# Designing a minibinder against CheW

The target is the CheW protein from Cyanophyceae.

Target sequence: MKILHFPIGSLQLGLPLTQVQKVIPQPTVFSSGQKPIGLAHFEDQEVVVLDLHQHLFGHPSPTPATHLIVVKTAAELYGLPCPGMPTLVDVPPEQMRQIPPTYRQADTLGLASHVARLADNTTTLFLLDSQRLNSLCVPSPGL

Starting binder sequence: MSKLEEIKRKADKILFAQILFDVMLSSGDEDDDITDKELKKAFKEAKNKISKSVLKELKKAFLGN

In silico complex, binder last:
Amino acid sequence: MKILHFPIGSLQLGLPLTQVQKVIPQPTVFSSGQKPIGLAHFEDQEVVVLDLHQHLFGHPSPTPATHLIVVKTAAELYGLPCPGMPTLVDVPPEQMRQIPPTYRQADTLGLASHVARLADNTTTLFLLDSQRLNSLCVPSPGL
Amino acid sequence: MSKLEEIKRKADKILFAQILFDVMLSSGDEDDDITDKELKKAFKEAKNKISKSVLKELKKAFLGN
Repeated sequence: MKILHFPIGSLQLGLPLTQVQKVIPQPTVFSSGQKPIGLAHFEDQEVVVLDLHQHLFGHPSPTPATHLIVVKTAAELYGLPCPGMPTLVDVPPEQMRQIPPTYRQADTLGLASHVARLADNTTTLFLLDSQRLNSLCVPSPGL
Repeated sequence: MSKLEEIKRKADKILFAQILFDVMLSSGDEDDDITDKELKKAFKEAKNKISKSVLKELKKAFLGN
């Protein structure tokens, strides 16, 4: 399986390449008023920007984002800021292990579906589930 | 809880997740779930790396203690 690999803080994250529409230089991101959510424009489309560092670590990344990963889902175009150009890795499906339900009860990594050891035998990659990205959308305050 | 304490708490939980899944992936065990042996090893490795309050919270969540 071809996976787009990128760091967020101390975590090594991945997305299946088939879910990635494009990687672009980081655009201007407008605040939505709902952290970790922002908005950006790309080719006359609105992209919902999800600040994974803010979500996972509770504060903005000290390292500026340089790229935005545009993820196509059934619901929305999501944009994931990252601190560099993501790299492509190939992980055999048999080396992908599902994150077990027992862990999910205490789970800070609720967006991840699988975990894998990379070919270097030292890097643990957490594979994001693009279907869970909408869970970062906090309801707007009642107006 | 203060915002700084919540940030530290999130960081501790992420570090525990990395320790736990490093243990699970290194064990060579192909079970669908995390074993008691893997959990105990992860808690032993985390003992001096995360706060005692988060460690206690995680033990309660995973072990019922």

All structures and binding outcomes here come from computation, and none has been measured.

## 1. L25->D + S26->K + D33->T

Problem: How does L25->D + S26->K + D33->T look for binding?

Solution: Poor; predicted binding deteriorates sharply. In the starting design, binder L25 on helix 1 rests against target R97, V115, A116, R117 and T124. Binder S26 hydrogen-bonds to target R117, and binder loop residue D33 to target T102. The candidate has no reliable pose. Charge on the leucine's patch, or lysine near an arginine, may hurt, but the replacements cannot be separated. The starting design remains the parent.

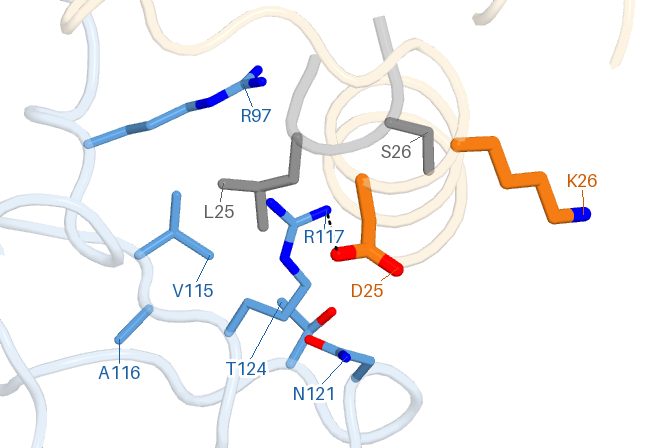
L25->D and S26->K near target R97, V115, R117 and T124, with old side chains gray, new ones orange and target residues blue. Each close-up shows one of several predicted models, with close polar atoms joined by dashes; the text follows the consensus of the predictions, so the two can differ.

## 2. Q18->N

Problem: How does Q18->N rate as a modification to binding?

Solution: Beneficial, most likely, according to the prediction. On helix 1, binder Q18 hydrogen-bonds to the backbone of target S10 and touches target L11. Asparagine keeps the bond and gives up the L11 contact. The shorter amide may reach the same partner with less flexibility to lose. This candidate becomes the parent.

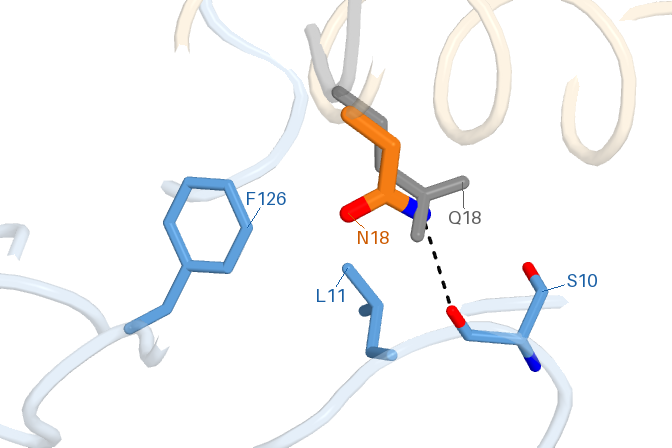
Q18->N beside target S10, L11 and F126.

## 3. D29->E

Problem: Does D29->E improve complementarity with the target?

Solution: No, predicted binding is essentially unchanged. Binder loop residue D29 only grazes target R97, while E29 hydrogen-bonds to it through its own backbone. The added bond brings no evident benefit, and the parent keeps D29.

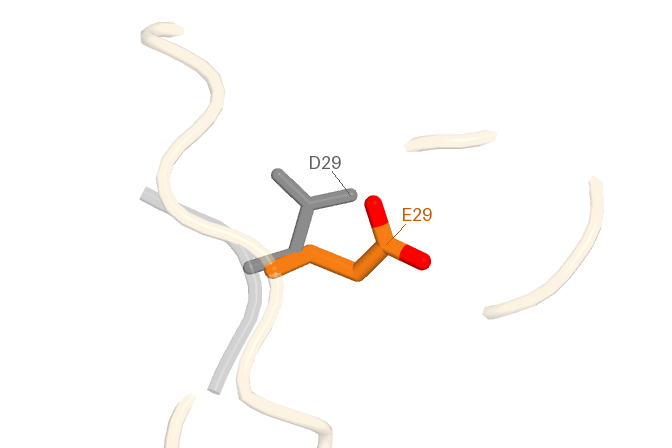
D29->E, with no target residue close enough to draw.

## 4. M24->E

Problem: Is M24->E expected to enhance or reduce affinity?

Solution: It is expected to reduce it greatly. Binder M24 on helix 1 lies against target R97 and P100, and with glutamate no dependable pose emerges. Although an arginine is nearby, the site probably favors nonpolar contact with the proline ring and the arginine's hydrocarbon stem. The parent stays.

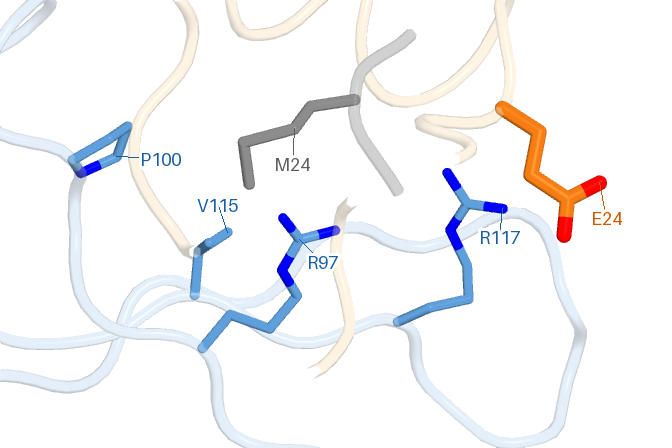
M24->E laid onto the parent's pose, near target R97, P100, V115 and R117.

## 5. F21->I + S26->K + D33->N

Problem: How does F21->I + S26->K + D33->N compare with the parent in affinity?

Solution: It is predicted to fall far short. Binder F21 on helix 1 nestles among target I99, P100, Y103, V115 and F126, while binder S26 and D33 hydrogen-bond to target R117 and T102, respectively. The candidate cannot be placed with confidence. Isoleucine may underfill the pocket, though either of the other replacements could contribute. None is kept.

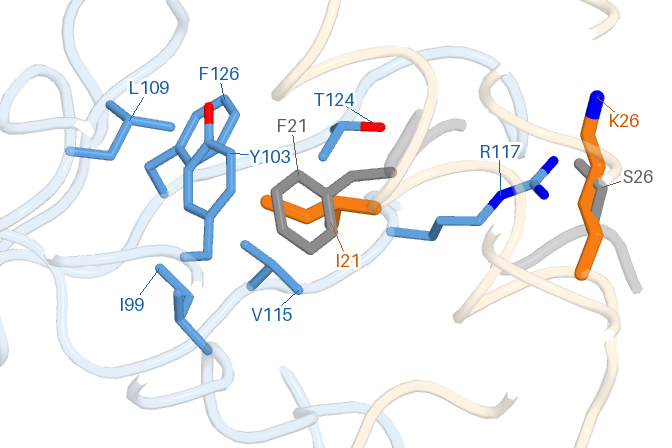
F21->I and S26->K near target I99, Y103, V115, R117 and F126.

## 6. N65->T

Problem: Is the N65->T candidate predicted to be the better binder?

Solution: No, it is predicted to be comparable. Neither asparagine nor threonine at the binder's C-terminus makes lasting contact with the target, which probably explains the indifference. N65 stays.

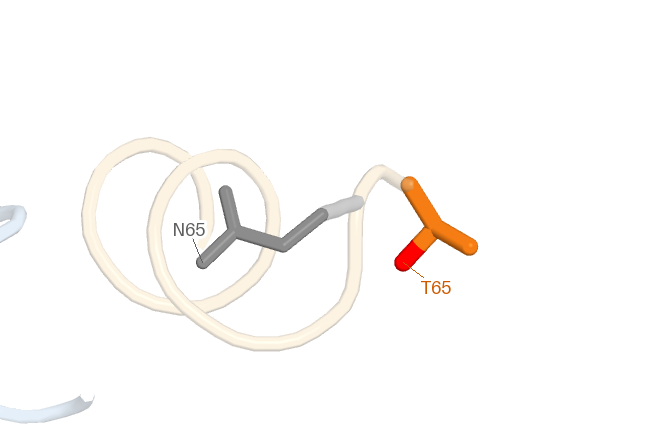
N65->T, with the old binder laid onto the new pose and no target residue near enough to draw.

## 7. L25->E

Problem: How does L25->E look for binding?

Solution: Poor; modelled binding deteriorates severely. The parent's L25 sits against target A116, R117 and T124, whereas the glutamate candidate finds no convincing pose. A carboxylate could in principle pair with target R117, but this patch seems to prefer leucine's nonpolar shape. The replacement is dropped.

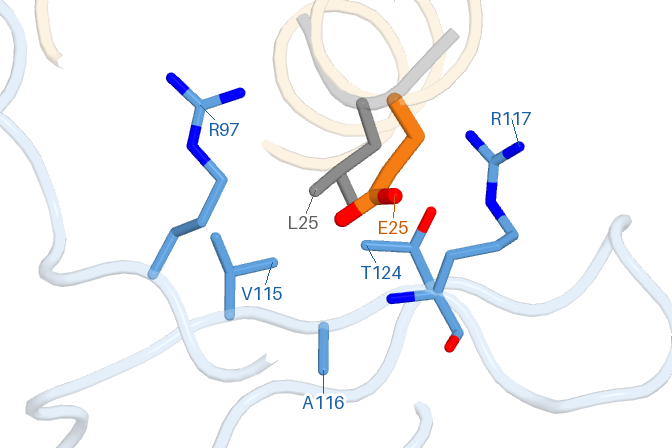
L25->E laid onto the parent's pose, near target A116, R117 and T124.

## 8. K10->I + A17->V + S26->A

Problem: How does K10->I + A17->V + S26->A rate as a modification to binding?

Solution: Most likely very harmful, by prediction. Along the parent's helix 1, K10 touches target F57, A17 touches target Y103, and S26 hydrogen-bonds to target R117. The candidate's placement is uncertain. Valine may crowd a space suited to alanine, and removing the serine hydroxyl rules out its bond, but no single cause is isolated. The parent stands.

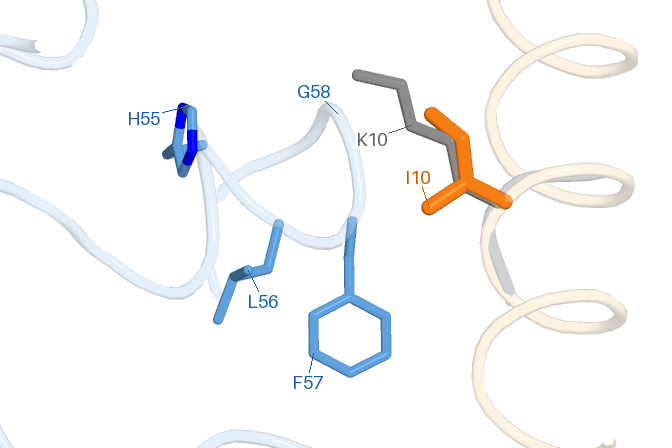
K10->I laid onto the parent's pose, near target H55, L56, F57 and G58.

## 9. L25->Y

Problem: Does L25->Y improve complementarity at the interface?

Solution: No, computed binding becomes far worse. Binder L25 fits against target A116, R117 and T124, but tyrosine yields no trustworthy pose. Its rigid, hydroxyl-bearing ring may be too bulky, suggesting that shape matters here as well as polarity. L25 is retained.

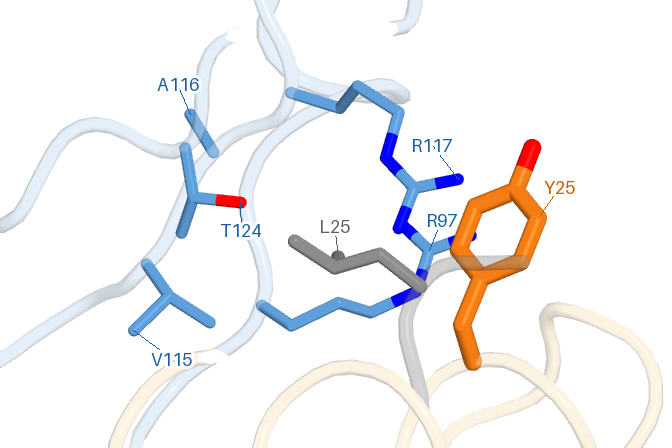
L25->Y beside target R97, V115, A116, R117 and T124.

## 10. F21->D

Problem: Is F21->D expected to enhance or reduce affinity?

Solution: A large reduction is expected. Binder F21 fills the pocket lined by target I99, P100, Y103, V115 and F126, and the aspartate candidate has no settled pose. A small charged group would probably leave that hydrophobic space empty while paying to shed its water. F21 stays.

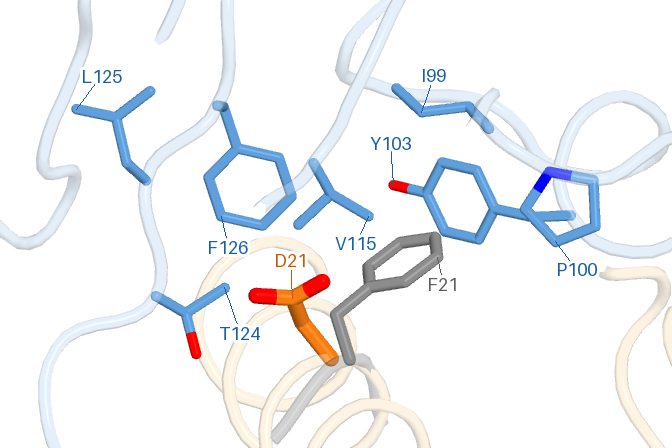
F21->D laid onto the parent's pose, among target I99, P100, Y103, V115 and F126.

## 11. I7->Q

Problem: How does I7->Q compare with the parent in affinity?

Solution: It is predicted to outperform the parent. Early in helix 1, binder I7 touches target H59, while glutamine reaches target G58 as well. Elsewhere, binder A17 gains contact with target L109, and binder D33 with target P101. The longer polar side chain may suit this edge of the site and let the binder settle more closely. This candidate, carrying N18 and Q7, becomes the parent.

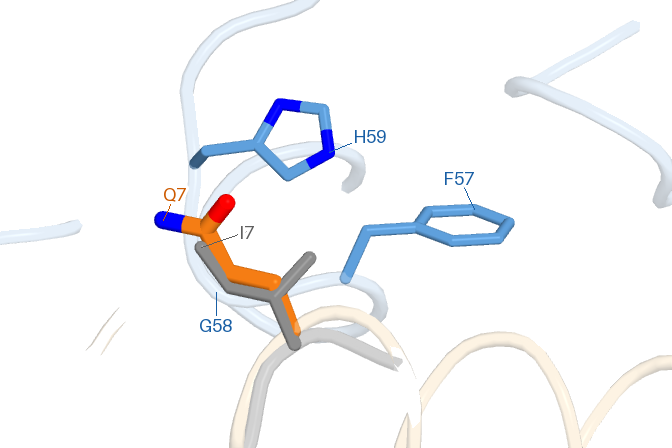
I7->Q beside target F57, G58 and H59.

## 12. L25->Q

Problem: Is the L25->Q candidate predicted to be the better binder?

Solution: No, it is predicted to be far worse. Binder Q25 still touches target R117 and hydrogen-bonds to it through its own backbone, but loses leucine's contacts with target A116 and T124. Binder A17 also leaves target L109, and binder D22 loses its backbone bond to target R117. Even without a charge, a polar group here appears to loosen the helix's seating. The parent is kept.

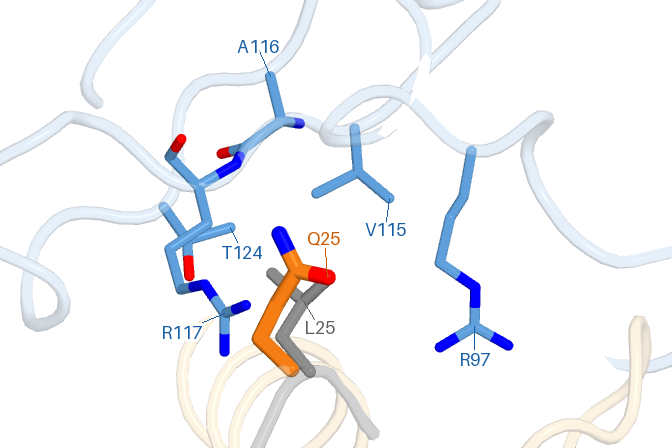
L25->Q near target V115, A116, R117 and T124.

## 13. A61->I

Problem: How does A61->I look for binding?

Solution: Unremarkable, with predicted binding about the same. On helix 3, binder A61 just brushes target Q105 and A106, and isoleucine makes fuller contact with both. Covering this possibly peripheral patch seems to earn little, and A61 stays.

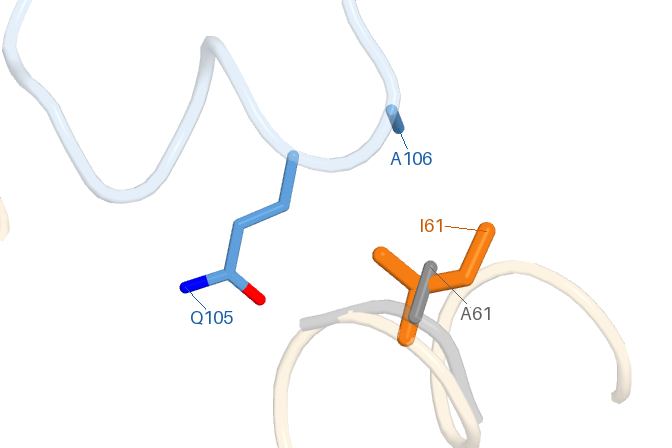
A61->I beside target Q105 and A106.

## 14. A17->E + D22->E + L25->F

Problem: How does A17->E + D22->E + L25->F rate as a modification to binding?

Solution: Most likely harmful, with a large predicted loss. In the parent, A17 meets target Y103 and L109, D22 forms a salt bridge and a backbone hydrogen bond with target R117, and L25 covers target A116, R117 and T124. No reliable pose remains. A buried charge at 17, a displaced salt bridge at 22 or excess bulk at 25 could each be responsible. None is carried forward.

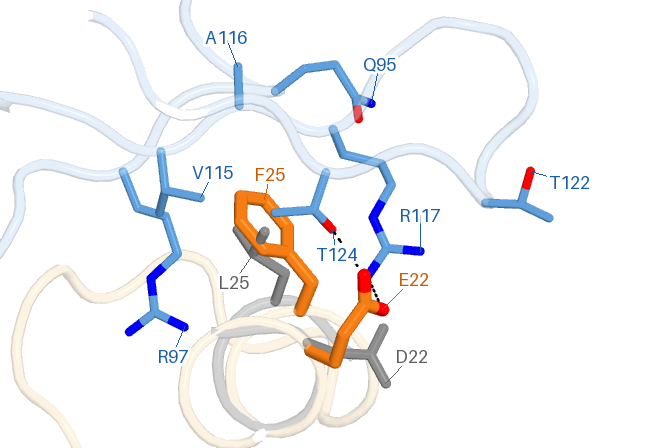
L25->F and D22->E near target R97, V115, A116, R117 and T124.

## 15. E30->K

Problem: Does E30->K improve complementarity with the target?

Solution: No, modelled binding stays about level. Binder loop residue E30 has no persistent target partner, and lysine only skims target R97. The charge reversal probably lies too far out to matter, and it is not adopted.

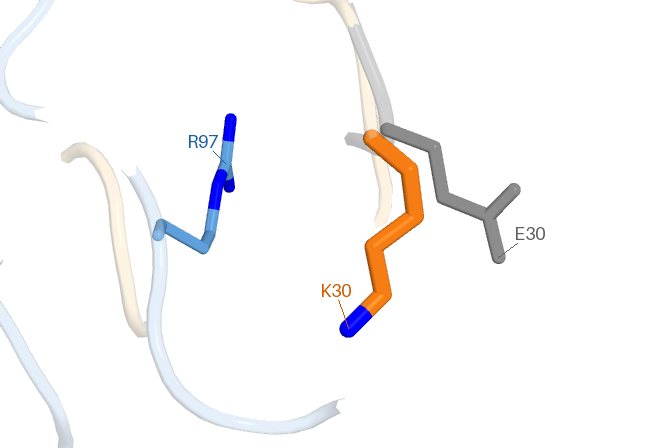
E30->K near target R97.

## 16. L20->H

Problem: Is L20->H expected to enhance or reduce affinity?

Solution: It is expected to reduce it strongly. Both leucine and histidine at this helix 1 position touch target Y103, so the losses lie elsewhere. Binder K13, A17 and M24 part from target T108, L109 and P100, respectively. The more polar ring may shift how the helix lies on the target. The parent keeps L20.

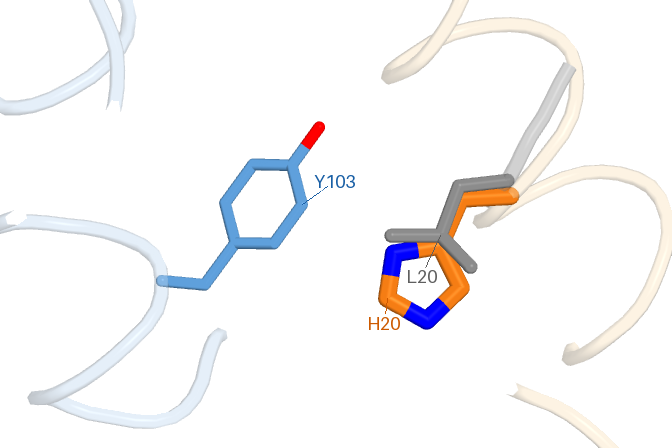
L20->H beside target Y103.

## 17. M24->W + I34->F + K40->N

Problem: How does M24->W + I34->F + K40->N compare with the parent in affinity?

Solution: It outperforms the parent in the prediction. Binder W24 keeps methionine's contacts with target R97 and P100 and adds target V115. In the loop, binder F34 keeps isoleucine's contact with target P100 and extends to target T102 and Y103. Binder position 40, on helix 2, has no stable target contact before or after. The aromatic rings plausibly cover more surface around the proline, though no replacement is tested alone. All three enter the parent.

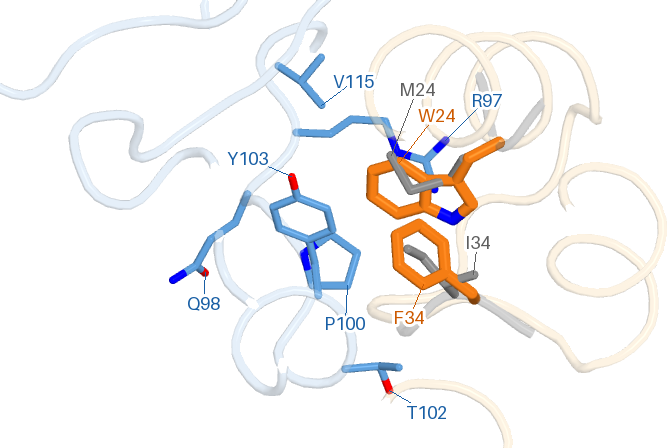
M24->W and I34->F near target R97, P100, T102, Y103 and V115.

## 18. D33->K

Problem: Is the D33->K candidate predicted to be the better binder?

Solution: No, it is predicted to be worse. Binder loop residue D33 lies against target P100 and T102, hydrogen-bonding to both the backbone and side chain of T102. Lysine only grazes the proline, and binder F34 and F62 also lose contact with target T102. Aspartate probably anchors the loop by accepting hydrogen bonds, which lysine's side chain cannot do. D33 stays.

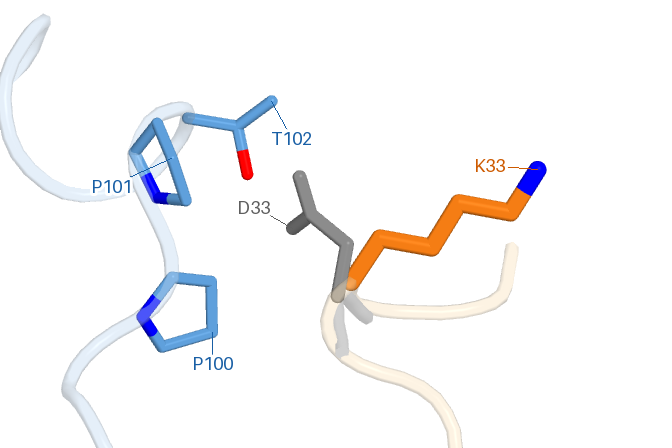
D33->K beside target P100, P101 and T102.

## 19. K10->F

Problem: How does K10->F look for binding?

Solution: Unremarkable, with computed binding little changed. On helix 1, phenylalanine keeps lysine's contacts with target F57 and G58 and adds target L56. However, binder Q7 loses its packing against target G58 and the hydrogen bond it makes to that backbone in the parent, and binder L25 leaves target T124. Gains and losses may cancel, and K10 is retained.

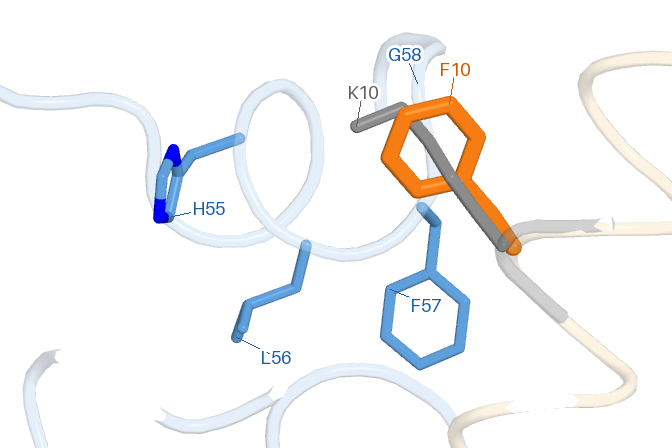
K10->F near target H55, L56, F57 and G58.

## The resulting design

The best design is candidate 17, with this sequence: MSKLEEQKRKADKILFANILFDVWLSSGDEDDDFTDKELNKAFKEAKNKISKSVLKELKKAFLGN

It carries I7->Q + Q18->N + M24->W + I34->F + K40->N. It is predicted to bind far better than the starting design, and its interface is modelled with confidence.

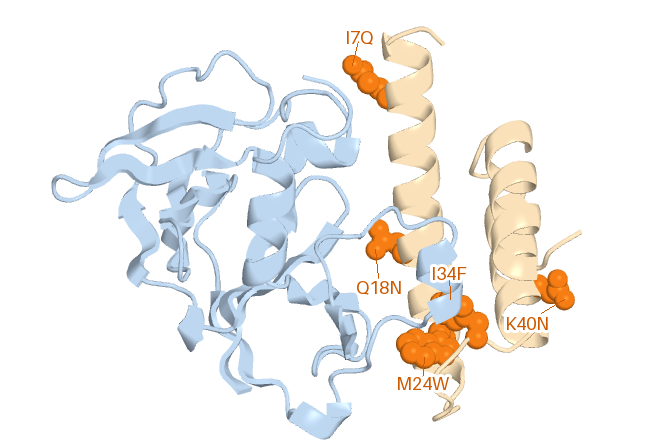
The whole final complex, with the target pale blue, the binder pale orange and the side chains that differ from the start as orange spheres.

## What this target wants from a binder

The predictions favor a nonpolar core on the binder's helix 1. Binder F21 fills the pocket of target I99, P100, Y103, V115 and F126, while binder L25 covers target V115, A116, R117 and T124. Leucine is strongly preferred at 25 over glutamate, glutamine or tyrosine, and at 20 over histidine. Aromatic side chains at binder positions 24 and 34, around target P100, are favored as part of a joint change.

Around that core, the models favor well-placed polar groups: binder Q7 at target G58 and H59, binder N18 at the backbone of target S10, and binder D33 at target T102. Binder D22 and S26 engage target R117, and the small binder A17 meets target Y103, although none of these three is varied alone. Binder I14 and F62 add hydrophobic contacts at target F57 and Y103, respectively, but remain untested.

The predictions argue against acidic side chains at binder positions 21, 24 and 25, even with target arginines nearby, and against lysine at 33. They show little to gain from the extra hydrophobic contact at binder positions 10 and 61, or from the replacements tried at 29, 30 and 65.